# Nanobody substitutions against the molybdopterin synthase sulfur carrier subunit

The target is the molybdopterin synthase sulfur carrier subunit from Gammaproteobacteria.

Target sequence: MIQVNYFARYRELLGSEQETLQWEPALASLRDLRERLVSRGELWAQTLGQANLMCARNQALCTLDEPLCDGDDIAFFPPVTGG

Starting nanobody (VHH), numbered sequentially along the chain: EVQLVESGGGLVQPGGSLRLSCAASGAITSTTPMAWYRQAPGKGRELVAGIGSDGSTAYADSVKGRFTISRDNAKNTLYLQMNSLRPEDTAVYYCAAGLAGLSVGYVLDPSYMANWGQGTLVTVSS

This is the structural model for those sequences.
């Protein structure tokens, strides 16, 4: 199982702060996970499909190329807004 | 798994000083941004002070010059030194941690905090 957390604006837009997904071999990277979530529908695509999306694996900042393993704790969030 | 435990709260007279500690466990590192927030009765949580992955700090205007945030990486502990305390500083103080690698800008909004402590009460008598 993979735990996925949504912070800030993503939490508000999706109406969820956390969910659990079953890991499978097709989810080999955070990019694969993001694409799975985006495919759920228009809201998910508009929210998590943004080019400036940031992510973390096991509470440490990373890129979408980071390998995804069963048991991982993943976060997606927007960058802070500048003034 | 991250756990944050605050201590050092209590009753103090106006003008007094108090030092809060936040013992952190789990995946907290020197690059984990951390902050102190406070919440007075009937109000929302507000930032008090934050420290980012590179050690940069930020303070709420209401506490600048009176409060100092610091961390001891060897003890994995966050501190808040509170001097010249005022009745309006009365609140529950919360330790919070963000995601490792993020700058202090990410601790300024509580919606970016990944972990929160249980809080410690500070009462400044009128």
């Amino acid at each position: 199982m993979i735990q996925v957390n949504y912070f800030a604006r993503y939490r508000e837009l999706l109406g969820s702060e956390q969910e659990t997904l079953q890991w499978e071999p097709a989810l080999a990277s955070l990019r694969d996970l993001r694409e799975r979530l985006v495919s759920r529908g228009e809201l998910w695509a508009q929210t998590l499909g943004q080019a400036n999306l940031m992510c973390a694996r096991n509470q440490a900042l990373c890129t979408l190329d980071e390998p995804l393993c069963d048991g991982d704790d993943i976060a997606f969030f927007p960058p802070v807004t500048g003034g | 798994e991250v756990q944050l435990v605050e201590s050092g709260g209590g009753l103090v007279q106006p003008g007094g000083s108090l030092r809060l500690s936040c013992a952190a466990s789990g995946a907290i590192t020197s690059t984990t941004p951390m902050a102190w927030y406070r919440q007075a009765p009937g109000k929302g949580r507000e930032l008090v002070a934050g420290i980012g992955s590179d050690g940069s700090t930020a303070y709420a205007d209401s506490v600048k010059g009176r409060f100092t945030i610091s961390r001891d990486n060897a003890k994995n502990t966050l501190y808040l030194q509170m001097n010249s305390l005022r009745p309006e500083d009365t609140a529950v103080y919360y330790c919070a941690a963000g995601l490792a690698g993020l700058s202090v800008g990410y601790v300024l909004d509580p919606s970016y905090m990944a972990n929160w402590g249980q809080g410690t009460l500070v009462t400044v008598s009128s």

All structures and binding effects described here are predicted by computation, and none has been measured in a laboratory.

## 1. p.Gly105Ser

With p.Gly105Ser, in the binder's CDR3 loop, predicted affinity increases. Serine only grazes target Val80, as glycine does, while binder Ser111 gains a backbone hydrogen bond to target Arg11. The local contacts do not explain the gain, though replacing a flexible glycine may steady the loop. This candidate becomes the parent sequence.

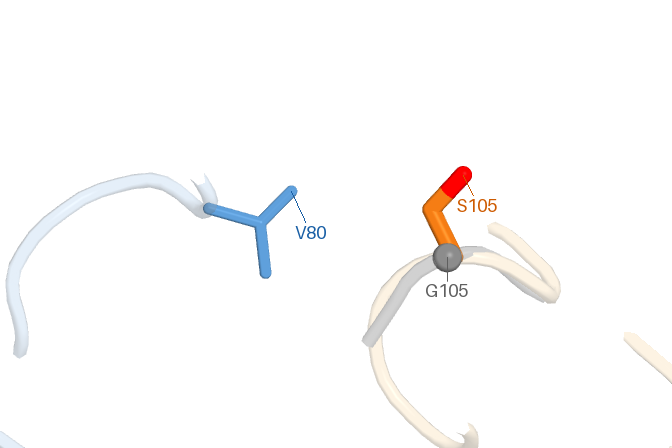
The p.Gly105Ser site beside target Val80, with the old residue in gray, the new side chain in orange and the target in blue. These views use one predicted model apiece and draw its polar contacts as dashes; the discussion ignores those that don't recur across predictions.

## 2. p.Ala114Trp

The CDR3 substitution p.Ala114Trp gives a predicted loss in binding. Alanine rests against target Phe7, and tryptophan extends to Gln59 and Ala75 as well. However, binder Leu99 loses target Phe7, and binder Ala100 loses both its packing against target Ala60 and its backbone hydrogen bond with Leu61. The new contacts appear to come at the expense of existing ones, and the parent sequence keeps Ala114.

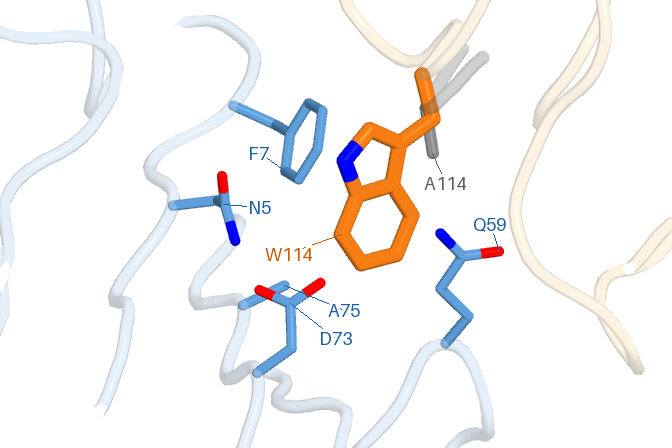
The p.Ala114Trp site with target Asn5, Phe7, Gln59, Asp73 and Ala75.

## 3. p.Asn115Leu

A candidate carrying p.Asn115Leu in CDR3 is predicted to bind more weakly. Asparagine hydrogen-bonds to target Gln59, whereas leucine has no polar side-chain group and finds no lasting contact. The bond from binder Ser111 to target Arg11 also disappears. A polar residue seems better suited here, and Asn115 stays.

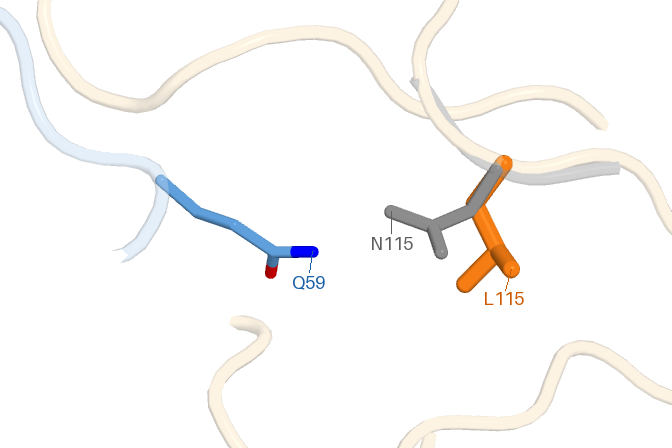
The p.Asn115Leu substitution shown with target Gln59.

## 4. p.Ala114Leu

Predicted affinity decreases sharply with p.Ala114Leu. Alanine's methyl group lies against target Phe7, but with leucine the binder cannot be placed reliably, so there are no new contacts to interpret. Extra hydrophobic surface alone is apparently not enough at this position, and the substitution is dropped.

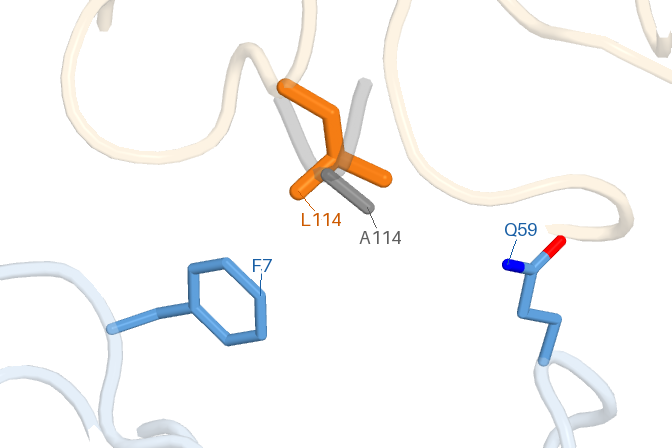
Target Phe7 and Gln59 around the p.Ala114Leu site.

## 5. p.Ser105Arg

The substitution p.Ser105Arg leaves predicted affinity about the same. The longer arginine packs against target Val80, which serine only brushes, while binder Ser111 loses its backbone hydrogen bond to target Arg11. These changes may offset each other, or the position may mainly benefit from a residue less flexible than glycine. The parent sequence keeps Ser105.

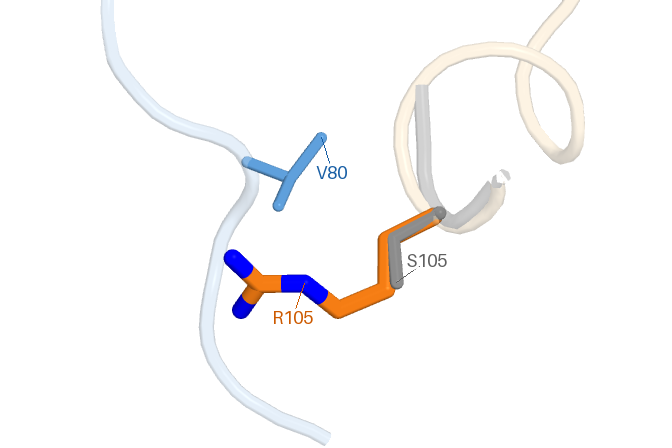
The p.Ser105Arg site next to target Val80.

## 6. p.Ser111Pro

With p.Ser111Pro in CDR3, the nanobody is far less likely to bind, by the model. Serine packs against target Ala8, shares a backbone-to-backbone hydrogen bond with it and makes a backbone hydrogen bond to Arg11. The proline candidate has no dependable bound structure. Proline lacks an amide hydrogen and restricts backbone angles, which may prevent the loop from taking the shape it needs. Ser111 stays.

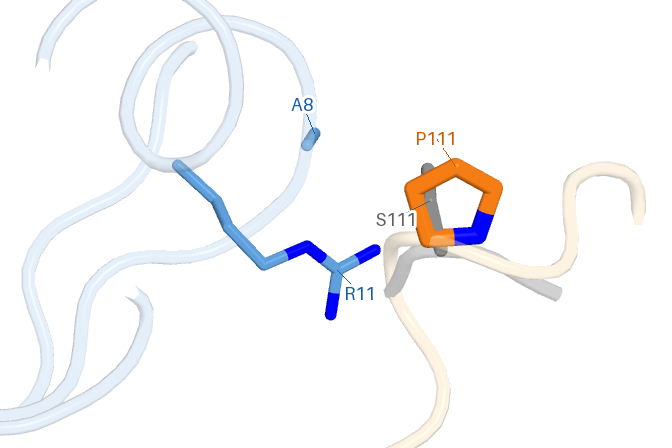
The p.Ser111Pro substitution with target Ala8 and Arg11.

## 7. p.Met113Trp

A large predicted loss follows p.Met113Trp, also in CDR3. Methionine makes only marginal contact with target Phe7, and the tryptophan candidate yields no trustworthy complex. So faint a contact does not explain the loss, though methionine may support the loop's own conformation. Met113 is retained.

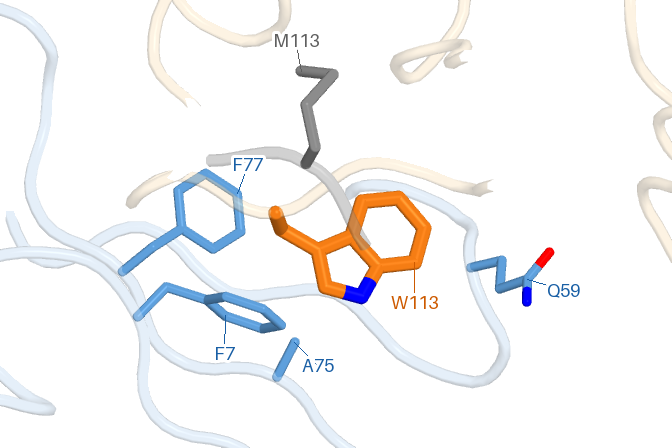
The p.Met113Trp site with target Phe7, Gln59, Ala75 and Phe77.

## 8. p.Ser111Tyr

Predicted affinity decreases with p.Ser111Tyr. Tyrosine preserves the backbone hydrogen bond with target Ala8 but no longer packs against that residue, and it lies against the helix residue Arg11 in place of the earlier hydrogen bond. A bulky ring may fit less well beside target Ala8 than a compact side chain does. The parent sequence is unchanged.

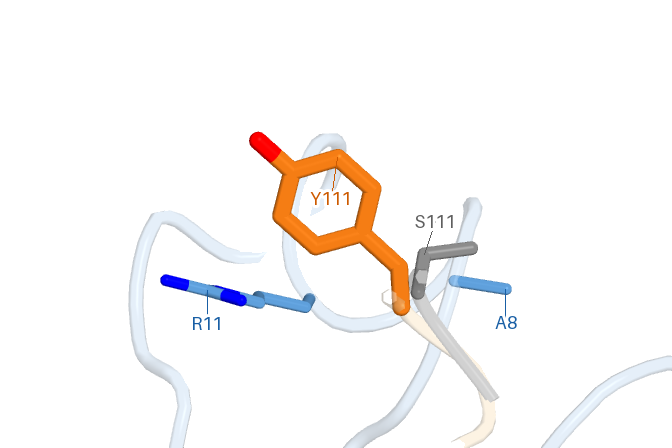
Target Ala8 and Arg11 beside the p.Ser111Tyr substitution.

## 9. p.Ser111Asp

The p.Ser111Asp candidate is predicted to bind about as tightly as the parent sequence. Aspartate still packs against target Ala8 and forms a salt bridge with Arg11, but serine's backbone hydrogen bonds are absent and the new negative charge sits near target Glu12. Those costs plausibly cancel the benefit of the salt bridge, and serine is kept.

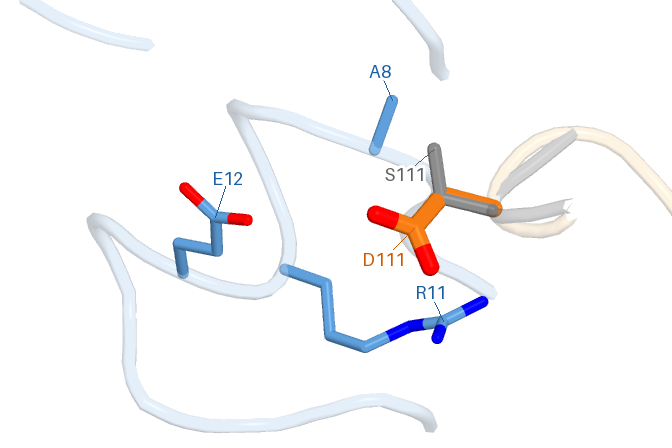
The p.Ser111Asp site with target Ala8, Arg11 and Glu12.

## 10. p.Ala114Met

The substitution p.Ala114Met makes the nanobody much less likely to bind, by the model. Alanine contacts target Phe7, while methionine, like leucine, leaves the binding arrangement unresolved. Neither longer aliphatic side chain suits this parent sequence, although the contacts cannot show why. The candidate is set aside.

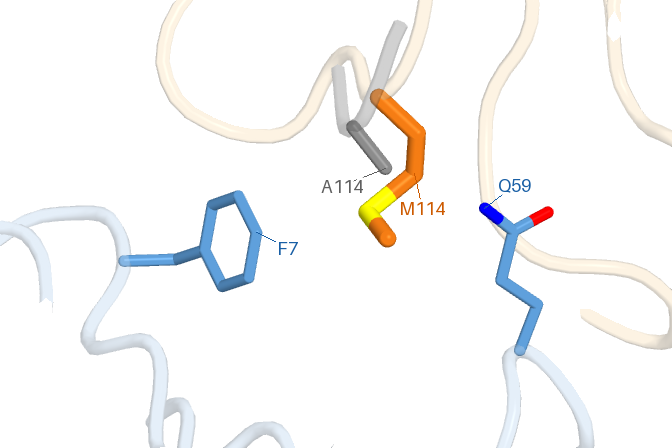
The p.Ala114Met substitution near target Phe7 and Gln59.

## 11. p.Tyr112Ile

With p.Tyr112Ile in CDR3, the candidate is predicted to bind far more weakly. Tyrosine packs against target Ala8, Phe77 and Val80 and hydrogen-bonds to the backbone of Pro78 and Pro79. No reliable placement emerges with isoleucine. Its shorter, branched side chain has neither ring nor hydroxyl, so it probably cannot reproduce these contacts. Tyr112 remains.

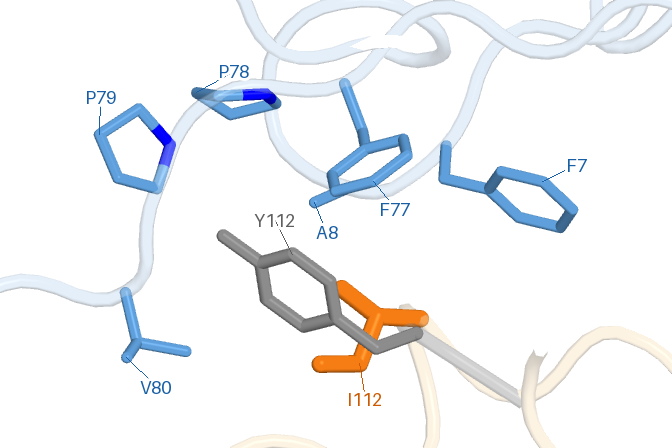
The p.Tyr112Ile candidate laid onto the parent sequence's pose, with target Phe7, Ala8 and Phe77 through Val80.

## 12. p.Tyr106Phe

The CDR3 substitution p.Tyr106Phe brings a predicted loss. Phenylalanine keeps tyrosine's packing against target Met54, Phe77, Pro79 and Val80, but loses the hydrogen bond to the Val80 backbone. Binder Ser111 also loses its bond to target Arg11. Because the two side chains differ only by a hydroxyl, the comparison suggests that this group contributes beyond the ring's packing. The parent sequence keeps Tyr106.

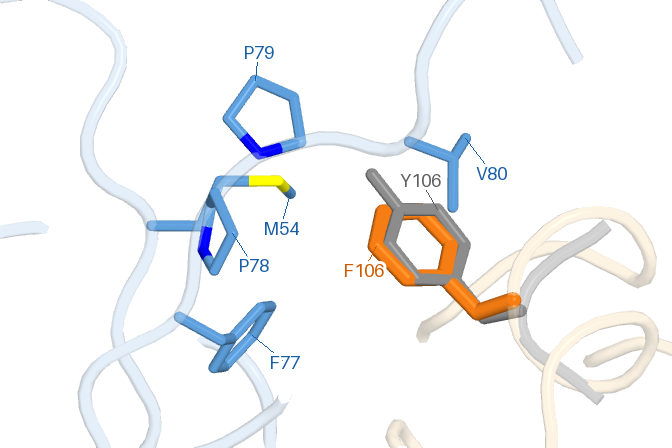
The p.Tyr106Phe site with target Met54 and Phe77 through Val80.

## 13. p.Leu99Phe

With p.Leu99Phe in CDR3, the candidate is predicted to bind more tightly. Phenylalanine retains leucine's contacts with target Phe7, Ala56, Gln59 and Phe77 and adds Ala75. Binder Val2 and the CDR1 residue Ala27 now meet target Gln59, although binder Ser111 loses its bond to target Arg11. The broad ring may cover the hydrophobic face of the target's strands more fully. Phe99 joins Ser105 in the parent sequence.

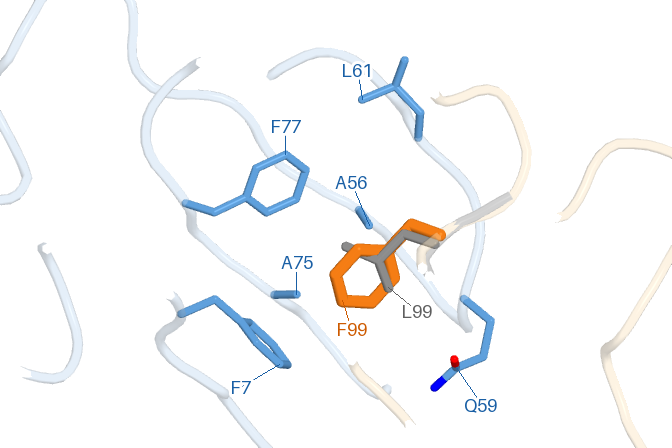
The p.Leu99Phe substitution among target Phe7, Ala56, Gln59, Leu61, Ala75 and Phe77.

## 14. p.Ala100His

Predicted affinity decreases steeply with p.Ala100His, at the next CDR3 position. Both residues make backbone-to-backbone hydrogen bonds with target Gln59 and Leu61 and pack against Ala60, so the contacts do not account for the loss. One possibility is that histidine is hard to accommodate where the two backbones run so close. Ala100 stays.

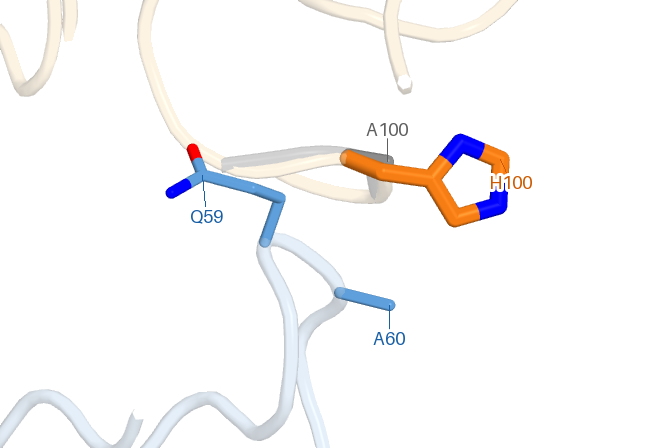
Target Gln59 and Ala60 alongside the p.Ala100His site.

## 15. p.Tyr106Val

The substitution p.Tyr106Val produces a large predicted loss. Valine touches only target Val80, giving up tyrosine's packing against Met54, Phe77 and Pro79 along with the hydrogen bond to the Val80 backbone. The loss is larger than with phenylalanine, which suggests that the ring's reach matters as well as the hydroxyl. Valine is not carried forward.

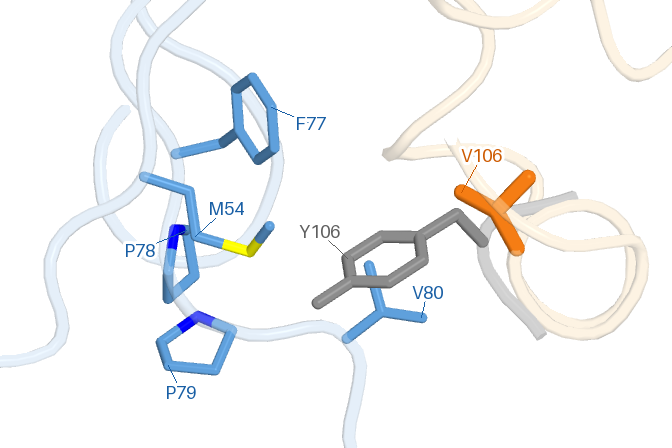
The p.Tyr106Val substitution with target Met54 and Phe77 through Val80.

## 16. p.Ala114Trp

On the parent sequence containing Phe99, p.Ala114Trp gives a predicted gain. Tryptophan keeps alanine's contact with target Phe7 and adds Gln59, while binder Val2 loses target Gln59 and binder Tyr106 loses target Phe77.

In candidate 2, the same substitution disrupts contacts at binder positions 99 and 100, but here they survive. The two backgrounds differ only at position 99, so Phe99 appears to accommodate tryptophan in a way that Leu99 does not. Trp114 enters the parent sequence.

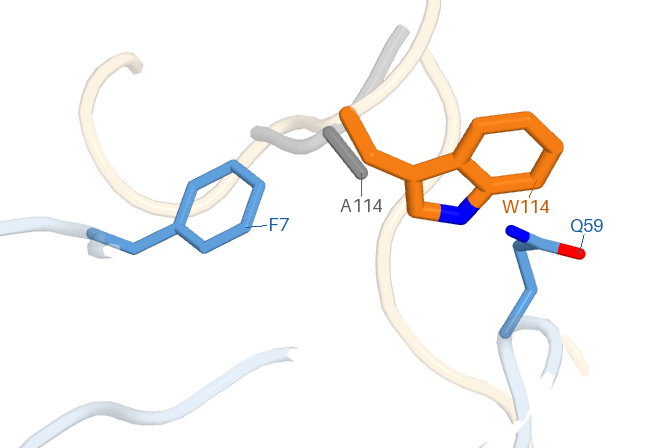
The p.Ala114Trp site with target Phe7 and Gln59.

## 17. p.Phe99Val

Predicted affinity is essentially unchanged by p.Phe99Val. Valine keeps target Ala56 and Phe77 but exchanges Phe7, Gln59 and Ala75 for Ala60 and Leu61. Binder Trp114 gains packing against target Ala56 and a hydrogen bond to Asp73, binder Val2 regains target Gln59, and binder Ser111 stops packing against target Ala8. Tryptophan may partly compensate for the smaller residue, again suggesting that positions 99 and 114 share one surface. Phe99 is retained.

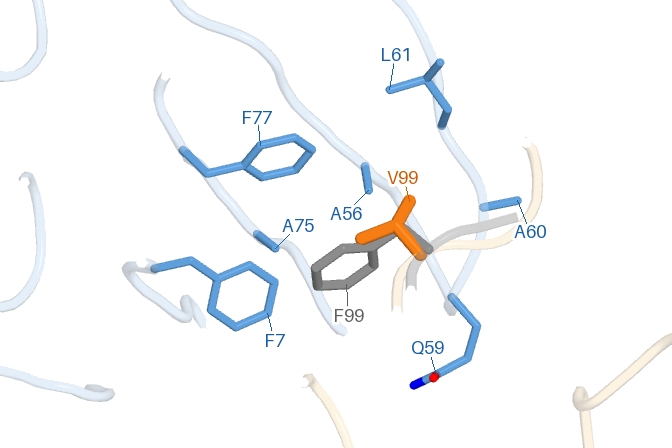
The p.Phe99Val site among target Phe7, Ala56, Gln59, Ala60, Leu61, Ala75 and Phe77.

## 18. p.Tyr106Trp

The p.Tyr106Trp candidate is predicted to bind much more weakly. Tryptophan keeps the packing against target Met54, Pro79 and Val80 and reaches Phe77, but the hydrogen bond to the Val80 backbone is gone. Phenylalanine lacks that bond too and costs less, so the larger ring may also fit poorly, though the contacts do not show this. Tyr106 stays.

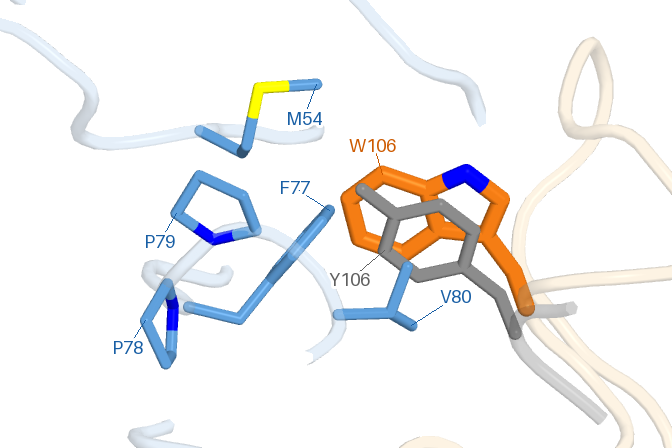
Target Met54 and Phe77 through Val80 around the p.Tyr106Trp substitution.

## 19. p.Tyr112Gly

With p.Tyr112Gly, the nanobody is far less likely to bind, by the model. Glycine removes the side chain that packs against target Ala8, Phe77 and Val80 and bonds to the Pro78 and Pro79 backbone, and no convincing complex is found. Together with the isoleucine result, this points to Tyr112 as an anchor. The parent sequence is unchanged.

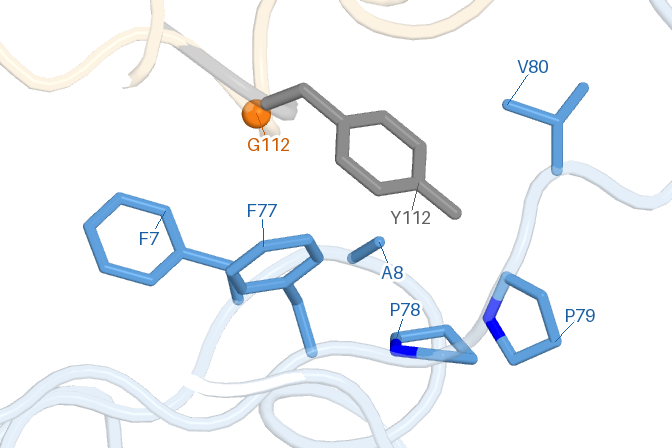
The p.Tyr112Gly site with target Phe7, Ala8 and Phe77 through Val80.

## Final design and what the predictions favor

The best design overall is candidate 16, p.Leu99Phe+p.Gly105Ser+p.Ala114Trp. It is predicted to bind far more tightly than the starting nanobody, and its interface is modelled with confidence.

Final sequence: EVQLVESGGGLVQPGGSLRLSCAASGAITSTTPMAWYRQAPGKGRELVAGIGSDGSTAYADSVKGRFTISRDNAKNTLYLQMNSLRPEDTAVYYCAAGFAGLSVSYVLDPSYMWNWGQGTLVTVSS

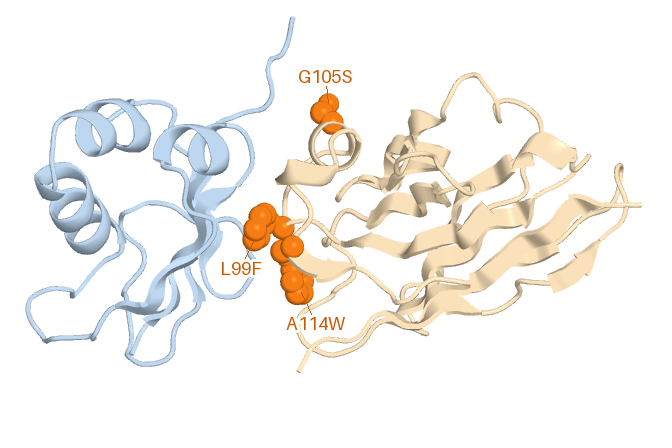
The whole final complex, with the target in pale blue, the binder in pale orange and the side chains of p.Leu99Phe+p.Gly105Ser+p.Ala114Trp as orange spheres.

The predictions favor an interface carried almost entirely by CDR3. Binder Phe99 and Trp114 cover the hydrophobic strand surface around target Phe7 and reach Gln59, which binder Ala27 also touches. Positions 99 and 114 are best chosen together: tryptophan helps beside Phe99 and hurts beside Leu99, while Val99 does about as well as Phe99 once tryptophan is present. Binder Leu102 adds packing against target Leu61 and Phe77, although no candidate tests it.

Tyrosine is favored at binder positions 106 and 112, where it combines ring packing with hydrogen bonds to the target backbone from Pro78 to Val80. Compact residues are favored where the backbones meet: alanine at binder position 100, beside target Gln59 to Leu61, and serine at 111, beside target Ala8, with aspartate a comparable alternative. At binder position 105, serine is preferred to glycine, and arginine does about as well as serine.

The predictions argue against replacing either tyrosine, even with another aromatic residue at 106. They also disfavor histidine at binder position 100, proline or tyrosine at 111 and tryptophan at 113. Leucine or methionine at 114 and leucine at 115 are predicted losses too, at least alongside Leu99, so added hydrophobic bulk appears to help only where it fits both the target and the rest of the loop.